User: The target is a CBS domain-containing protein from Bacteriovoracales: MENMTANMYVISNLTFLAPESTVFDAYERMKRDQIHHIPVVANGEAIGIISDRDLQFVTLAGNSQNIKCKDIMTEAPVIVDTTTPLTDVADLMIGKKVNSVLINNSEGKVVGIFTSTDALKLLATQK

The starting antibody Fv, numbered sequentially along each chain, is: VH: QVQLVQSGSELKKPGASVKVSCKASGYTPTHSPLNWVRQAPGQGLEWMGWIRTKAGVPTYAQGFTGRFVFSLDTSVSTAYLQISSLKAEDTAVYYCARPGVGGPGRYYSNSVFGVWGQGTTVTVSS VL: DIQMTQSPSTLSASVGDRVTITCRASQSIKSFLAWYQQKPGKAPKLLIYKASTLQSGVPSRFSGSGSGTEFTLTISSLQPDDFATYYCQQYISYEVTFGQGTKLEIK

Here is the predicted structure of the unmutated complex.
Amino acid sequence: MENMTANMYVISNLTFLAPESTVFDAYERMKRDQIHHIPVVANGEAIGIISDRDLQFVTLAGNSQNIKCKDIMTEAPVIVDTTTPLTDVADLMIGKKVNSVLINNSEGKVVGIFTSTDALKLLATQK
Amino acid sequence: QVQLVQSGSELKKPGASVKVSCKASGYTPTHSPLNWVRQAPGQGLEWMGWIRTKAGVPTYAQGFTGRFVFSLDTSVSTAYLQISSLKAEDTAVYYCARPGVGGPGRYYSNSVFGVWGQGTTVTVSS
Amino acid sequence: DIQMTQSPSTLSASVGDRVTITCRASQSIKSFLAWYQQKPGKAPKLLIYKASTLQSGVPSRFSGSGSGTEFTLTISSLQPDDFATYYCQQYISYEVTFGQGTKLEIK
């Protein structure tokens, strides 16, 4: 585990949304790609993150085509680079009180995500 | 390029109020938190807290939960620091600061300040 | 609350010297430490983040090292432009804190 870095969670063709995308678009992308978190990106900058849990509150209102990602996203996401050890990422998540972090490459582009569930899955596969 | 331009120096008497502005260009304040940092004369840097989007509540560091109010006007991409009931010990330079934007060679935490305003000197004297 | 303590408070040095500034955290901050340079009348400038990663545009004579509770900033060959005050900052916790500063003066 100490040798593992955020690079393990880099995703080819990472799904992301614009801030003006609707909650319906977010829901459809999560369903299509079988993912639970999507970065929101504006002008090449990761500005937020949306989880399937965020969508639950909006689906009660039945208004998913009128509400924008920017209106419900978790803002100011915590960001790490690909070389950050996963144990350091976990400690940062604890200290910042967040359940997910975004991963940027050397060009400053968001290329991945690491979640509390990912951390639990890694722990569960240890012997 | 993201730039932060602050309002000019202020000379105030004790008991007055001051409102420091921090105008962002090349980026809207609703996308990333804007932090306030104080530096009293001859002293080090002190984080005062931050403010997030129009839906966000400002977060104040311990010691700044009273007379200090952060606000944001997204229509003009400007953040404000208001200090009421000014005291002599409020004399300081006040900086706004934010994380750097993404792009080639930039890997900032939201709490590493790559972009700073030029500072606003507030002097409180009788 | 994580306290950051720098040493020395003031350092006198000559152009060409190797200088080292130390920053100590009251508890482990892993590698989540940044260094800033500040000249009189100017805003701080980010030099290093993640303990050892050089910010773009910062001269290679600057380097950082350390993890956990003890960190160093090293200037391998001091230049006239390097006389300034240096601050460390932890960013592992929700509330960030700065060291008290180290003033680097010409001898």

Expert: All structures and outcomes here are computed predictions, untested by experiment.

User: Light-chain Phe32 rests against target Asp88 and Leu92. Which way does predicted affinity move with F32W?

Expert: Downward. Tryptophan keeps both contacts, reaches target Thr84 and hydrogen-bonds to the Asp88 backbone, but light-chain Lys50 stops packing against target Asp81. The larger ring may disturb its neighbour. The starting sequence remains the working design.

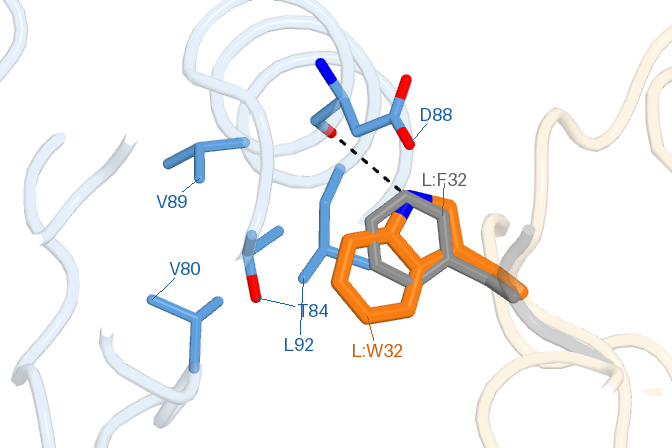
Light-chain F32W near target Thr84, Asp88 and Leu92, with the old side chain gray, the new one orange and the target blue. These views use one predicted model apiece and draw its polar contacts as dashes; a bond that most other predictions lack is treated as absent in the text.

User: Heavy-chain Thr30 grazes target Glu75, Val101 contacts target Glu45, and Asn110 hydrogen-bonds to the target's Ala76 backbone. Gain, loss or no change from T30R, V101N and N110L together?

Expert: A large predicted loss. Heavy-chain Arg30 finds no lasting partner and Asn101 only brushes target Glu45. Heavy-chain Leu110 meets target Ala76, Val78 and Lys96 but cannot supply the side-chain hydrogen bond, and heavy-chain Thr53 loses one to target Glu75. These lost bonds may matter.

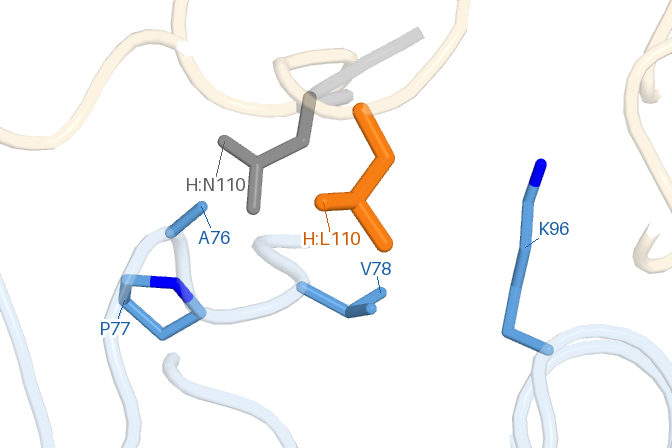
Heavy-chain N110L near target Ala76, Val78 and Lys96.

User: Heavy-chain Tyr27 and His31 touch target Glu45 and Ile47 respectively, while light-chain Lys50 forms a salt bridge with target Asp81. Compare a mutant carrying heavy-chain Y27H and H31L plus light-chain K50E with the working design: which binds more tightly?

Expert: The working design, by prediction. Both heavy-chain replacements lose steady contact. Light-chain Glu50 hydrogen-bonds to target Thr84 but puts negative charge beside Asp81, so repulsion plausibly contributes.

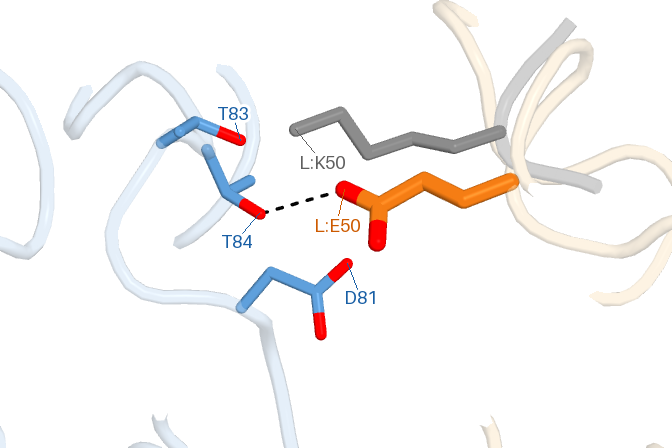
Light-chain K50E near target Asp81, Thr83 and Thr84.

User: Heavy-chain His31, in CDR-H1, lies against target Ile47. What's the likely effect of H31Y alone?

Expert: A predicted gain in binding. Tyrosine covers target Ile47, Met73 and Glu75, and heavy-chain Arg52 and Ala55 also engage that glutamate. The larger aromatic ring probably fills this partly hydrophobic patch better. This mutant becomes the working design.

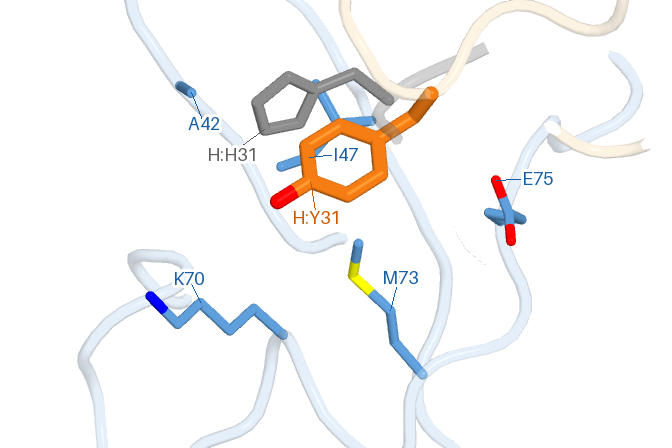
Heavy-chain H31Y near target Ile47, Met73 and Glu75.

User: Heavy-chain Pro104, in CDR-H3, skims target Ser106 and Glu107. Any binding penalty from P104H?

Expert: None predicted, and no bonus either. Histidine makes no persistent contact, suggesting this position contributes little. Proline stays.

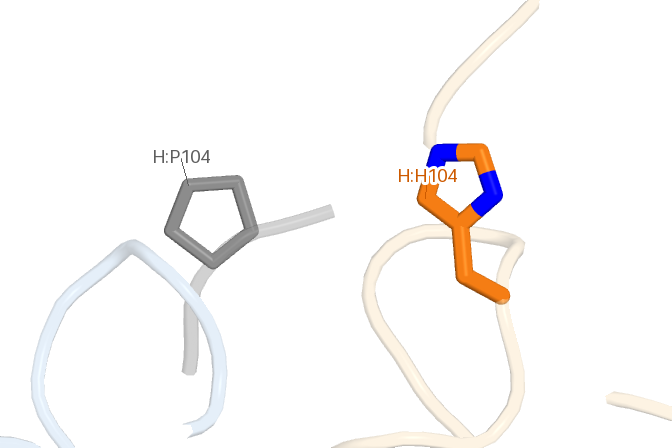
Heavy-chain P104H, with the old binder overlaid on the new pose and no target residue close enough to draw.

User: Light-chain Lys30 forms salt bridges with target Asp88 and Asp91, and light-chain Tyr94 shares a backbone hydrogen bond with target Gly95. Which way does affinity move with K30R and Y94I?

Expert: Upward, in the prediction. Light-chain Arg30 keeps both bridges and adds target Thr87, while light-chain Ile94 keeps the backbone bond and nestles against target Lys96 and Lys97. Arginine's broad charged group may suit the paired aspartates, and isoleucine the lysines' hydrocarbon stems. Either could be responsible, and both enter the working design.

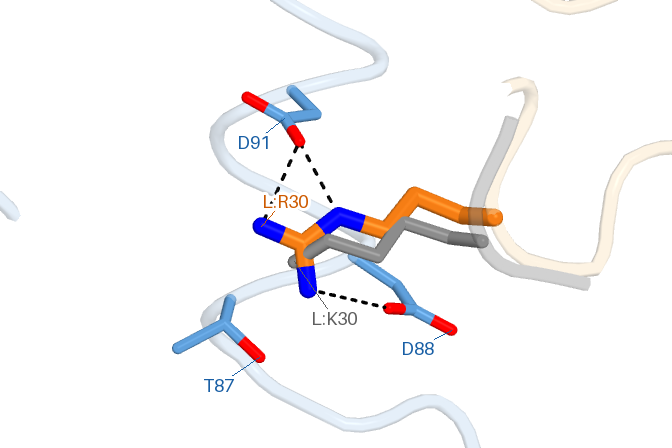
Light-chain K30R near target Thr87, Asp88 and Asp91.

User: Heavy-chain Pro33 sits on target Ala76, and heavy-chain Lys54 contacts target Glu75, including through its backbone. Gain, loss or no change from P33A with K54R?

Expert: No real change is predicted. Heavy-chain Ala33 hardly reaches target Ala76. Heavy-chain Arg54 bridges to target Asp71 but also approaches positively charged Lys70, so the effects may cancel. The pair is set aside.

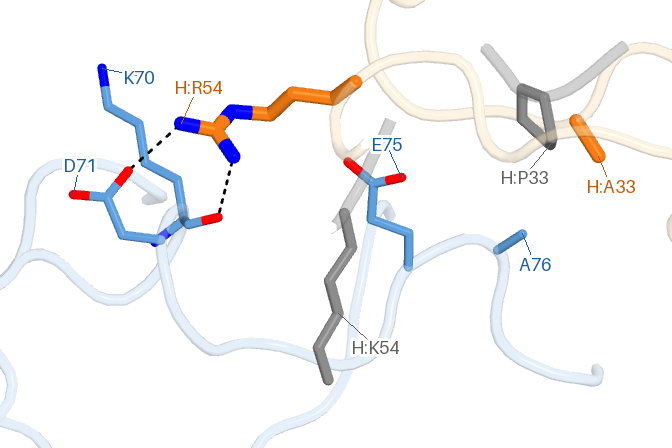
Heavy-chain K54R and P33A near target Lys70, Asp71, Glu75 and Ala76, with the old binder overlaid on the new pose.

User: Heavy-chain Arg106 only brushes target Ser106 and Gly108. Which binds more tightly, the R106G mutant or the working design?

Expert: Neither; they look equivalent in the model. Glycine makes the same faint contacts, so the long side chain seems dispensable here. The working design is unchanged.

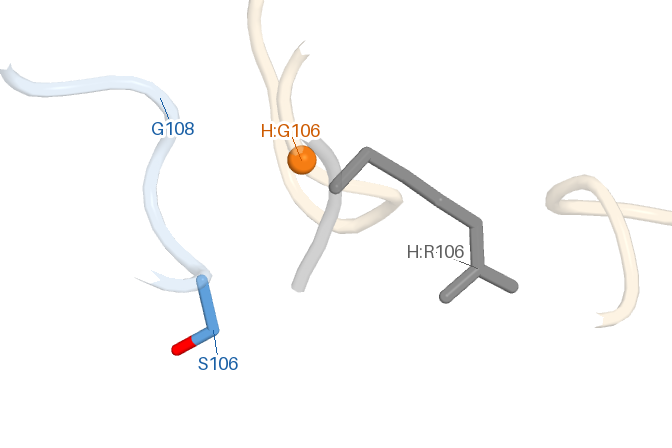
Heavy-chain R106G near target Ser106 and Gly108.

User: Heavy-chain Asn110 hydrogen-bonds to the backbone of target Ala76 and Pro77. Light-chain Ile92 contacts target Asp91 and Leu92, and light-chain Ile94 lies along target Lys96 and Lys97. What's the likely effect of heavy-chain N110D with light-chain I92L and I94Y?

Expert: A large predicted loss. Light-chain Leu92 keeps its contacts, but Tyr94 gives up the lysine packing, and heavy-chain Asp110 loses both hydrogen bonds. Unlike asparagine, a charged aspartate cannot donate to backbone carbonyls, which may explain part of the drop.

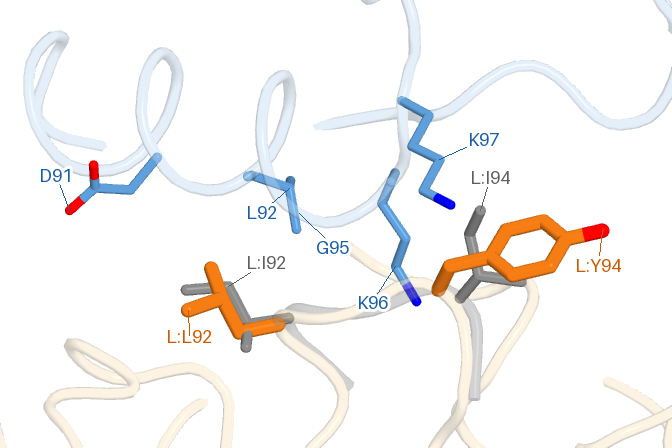
Light-chain I92L and I94Y near target Asp91, Leu92, Gly95, Lys96 and Lys97.

User: Light-chain Ser31 hydrogen-bonds to target Asp88. Any binding penalty from S31I?

Expert: None is expected, nor any bonus. Isoleucine leans on target Asp88 instead, perhaps offsetting the lost bond. Serine stays.

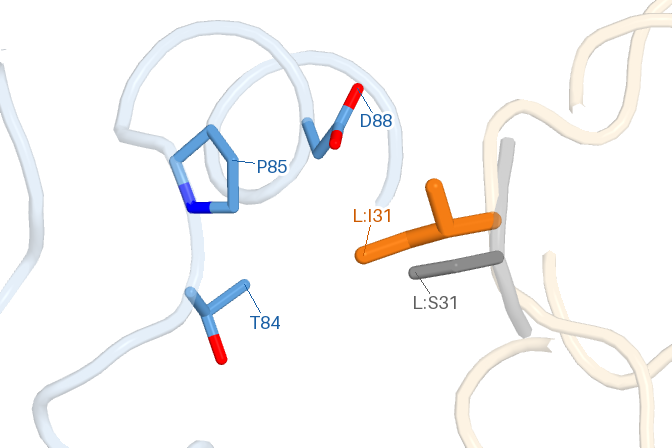
Light-chain S31I near target Thr84, Pro85 and Asp88.

User: Heavy-chain Tyr31 contacts target Ile47, and light-chain Arg30 pairs with target Asp88 and Asp91. Which way does affinity move with heavy-chain Y31D and light-chain R30F?

Expert: Sharply downward, by prediction, and the antibody docks differently. Heavy-chain Asp31 now meets target Gly108, while light-chain Phe30 meets target Asp91 and Ile94. Removing an aromatic contact and two salt bridges together probably destabilizes the original pose.

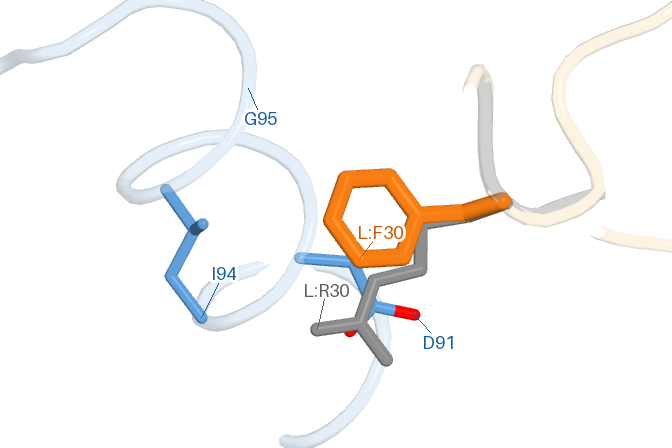
Light-chain R30F near target Asp91, Ile94 and Gly95, with the old binder overlaid on the new pose.

User: Heavy-chain Tyr31 rests on target Ile47, light-chain Lys50 bridges to target Asp81, and light-chain Ile92 touches target Asp91 and Leu92. Gain, loss or no change from heavy-chain Y31M with light-chain K50R and I92S?

Expert: A large computed loss. Light-chain Arg50 preserves the bridge, but heavy-chain Met31 has no stable contact and little Ser92 on the light chain scarcely reaches the target. Lost packing at those two sites is the likelier cause.

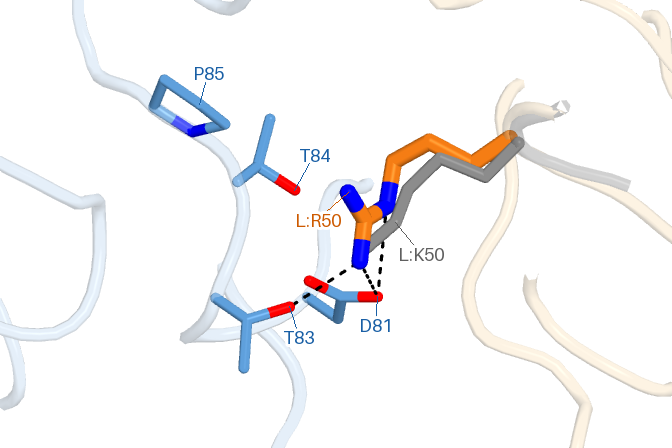
Light-chain K50R near target Asp81, Thr83 and Thr84.

User: Light-chain Ser31 bonds to target Asp88, and light-chain Ile92 spans target Asp91 and Leu92. Which binds more tightly, a mutant with S31K and I92V or the working design?

Expert: The working design is predicted to. Despite its charge, light-chain Lys31 only grazes target Asp88, and the shorter light-chain Val92 keeps target Leu92 but loses Asp91. Either lost contact could contribute.

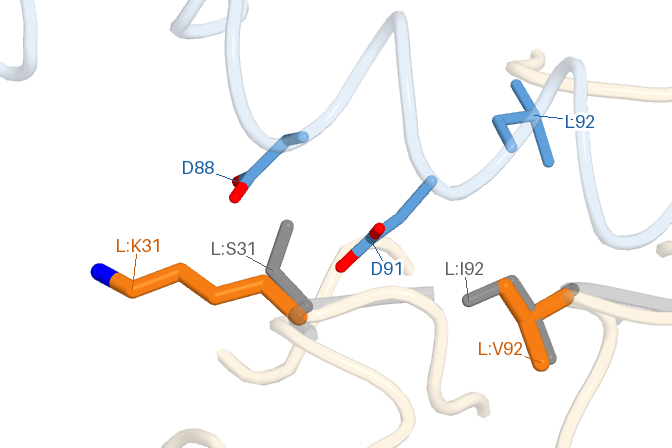
Light-chain I92V and S31K near target Asp88, Asp91 and Leu92.

User: Heavy-chain Arg52 and Lys54 both contact target Glu75, while heavy-chain Ser109 has no steady partner. What's the likely effect of R52K, K54R and S109G?

Expert: A predicted gain. Heavy-chain Lys52 hydrogen-bonds to the target's Glu75 backbone, Arg54 bridges to target Asp71, and Gly109 forms a backbone hydrogen bond with target Pro77. Glycine's flexibility may let CDR-H3 settle closer. K54R brought no gain alongside P33A, so the other substitutions may matter, though none is isolated. All three join the working design.

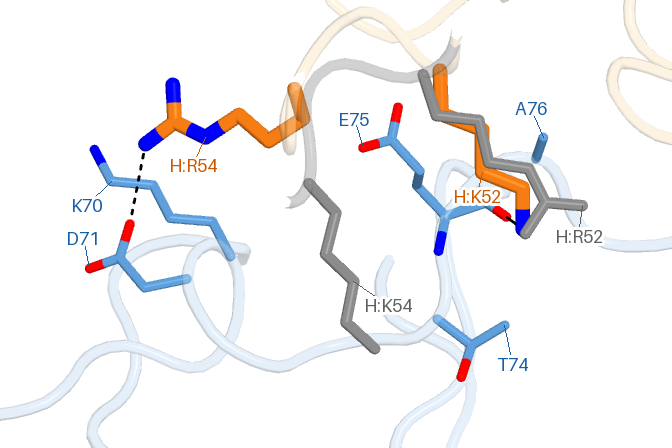
Heavy-chain K54R and R52K near target Lys70, Asp71 and Glu75, with the old binder overlaid on the new pose.

User: Heavy-chain Pro33 touches target Ala76, and heavy-chain Gly103 makes no lasting contact. Any binding penalty from P33A with G103R?

Expert: None in the prediction, and no benefit. Heavy-chain Ala33 again loosens its contact, and Arg103 finds no partner. Both positions seem tolerant, and neither substitution is kept.

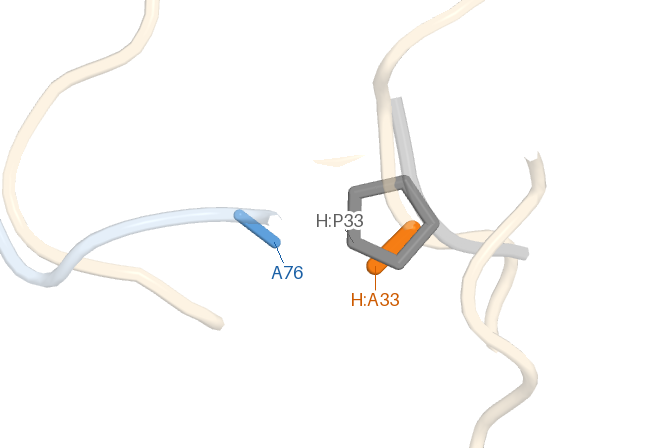
Heavy-chain P33A near target Ala76.

User: Heavy-chain Ser111 just reaches target Lys96. Which way does affinity move with S111Q?

Expert: Predicted affinity stays put. Glutamine hydrogen-bonds to target Lys96, but that may merely replace bonds to water. Serine remains.

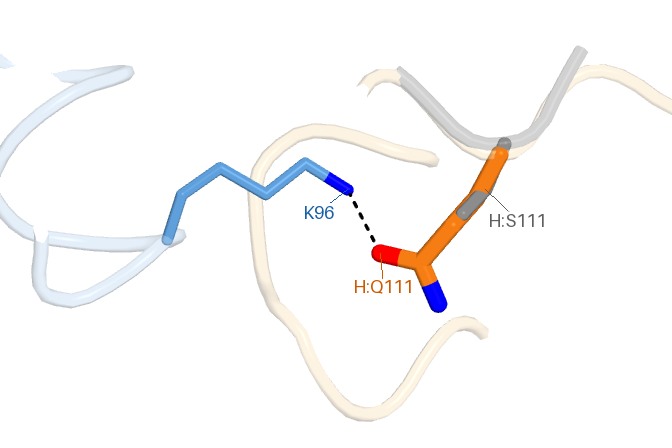
Heavy-chain S111Q near target Lys96.

User: Heavy-chain Tyr108 skims target Pro77 and Ile79, and light-chain Arg30 bridges to target Asp88 and Asp91. Gain, loss or no change from heavy-chain Y108R with light-chain R30I?

Expert: A large predicted loss. Heavy-chain Arg108 gains a salt bridge to target Glu45, but light-chain Ile30 forfeits both of its bridges, and light-chain Phe32 and Ile92 each lose an aspartate contact. Uncovering that acidic patch probably outweighs the new bridge.

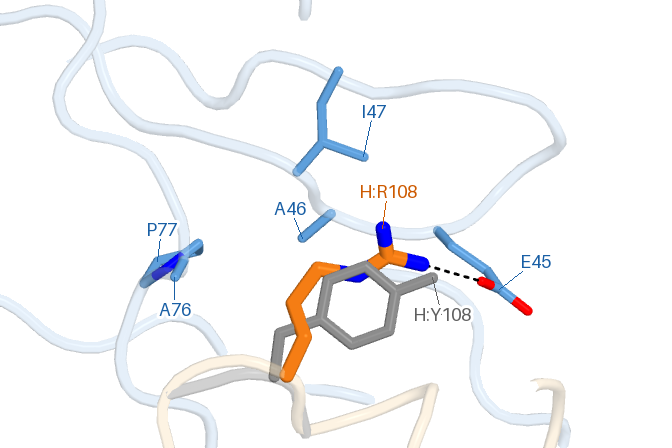
Heavy-chain Y108R near target Glu45, Ile47 and Ala76.

User: Which design is best overall, and what does this target want?

Expert: The best carries heavy-chain H31Y, R52K, K54R and S109G with light-chain K30R and Y94I. It is predicted to bind far better than the start, with a confidently modelled interface: VH: QVQLVQSGSELKKPGASVKVSCKASGYTPTYSPLNWVRQAPGQGLEWMGWIKTRAGVPTYAQGFTGRFVFSLDTSVSTAYLQISSLKAEDTAVYYCARPGVGGPGRYYGNSVFGVWGQGTTVTVSS VL: DIQMTQSPSTLSASVGDRVTITCRASQSIRSFLAWYQQKPGKAPKLLIYKASTLQSGVPSRFSGSGSGTEFTLTISSLQPDDFATYYCQQYISIEVTFGQGTKLEIK

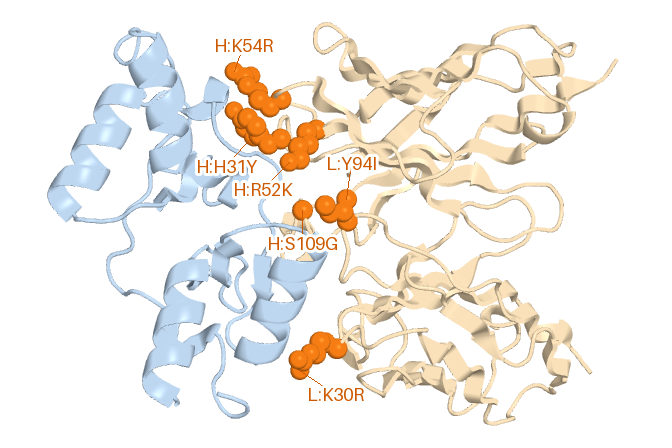
The final complex, with the target pale blue, the binder pale orange and side chains differing from the start as orange spheres.

On the light chain, the predictions favor positive charge facing the target's aspartates: Arg30 at Asp88 and Asp91, and Lys50 at Asp81. They also favor light-chain Phe32 and Ile92 against target Leu92, and light-chain Ile94 along target Lys96 and Lys97.

On the heavy chain, they favor aromatic Tyr31 over target Ile47 and Met73, the one gain traced to a single substitution. Basic heavy-chain Lys52 and Arg54 suit the region around target Asp71 and Glu75, while flexible Gly109 and hydrogen-bonding Asn110 follow the target backbone from Pro77 to Ile79.

The predictions disfavor tryptophan at light-chain 32. With less certainty, since these substitutions came in groups, they also argue against hydrophobic residues at light-chain 30, negative charge at light-chain 50, smaller side chains at light-chain 92, nonaromatic residues at heavy-chain 31, and leucine or aspartate at heavy-chain 110.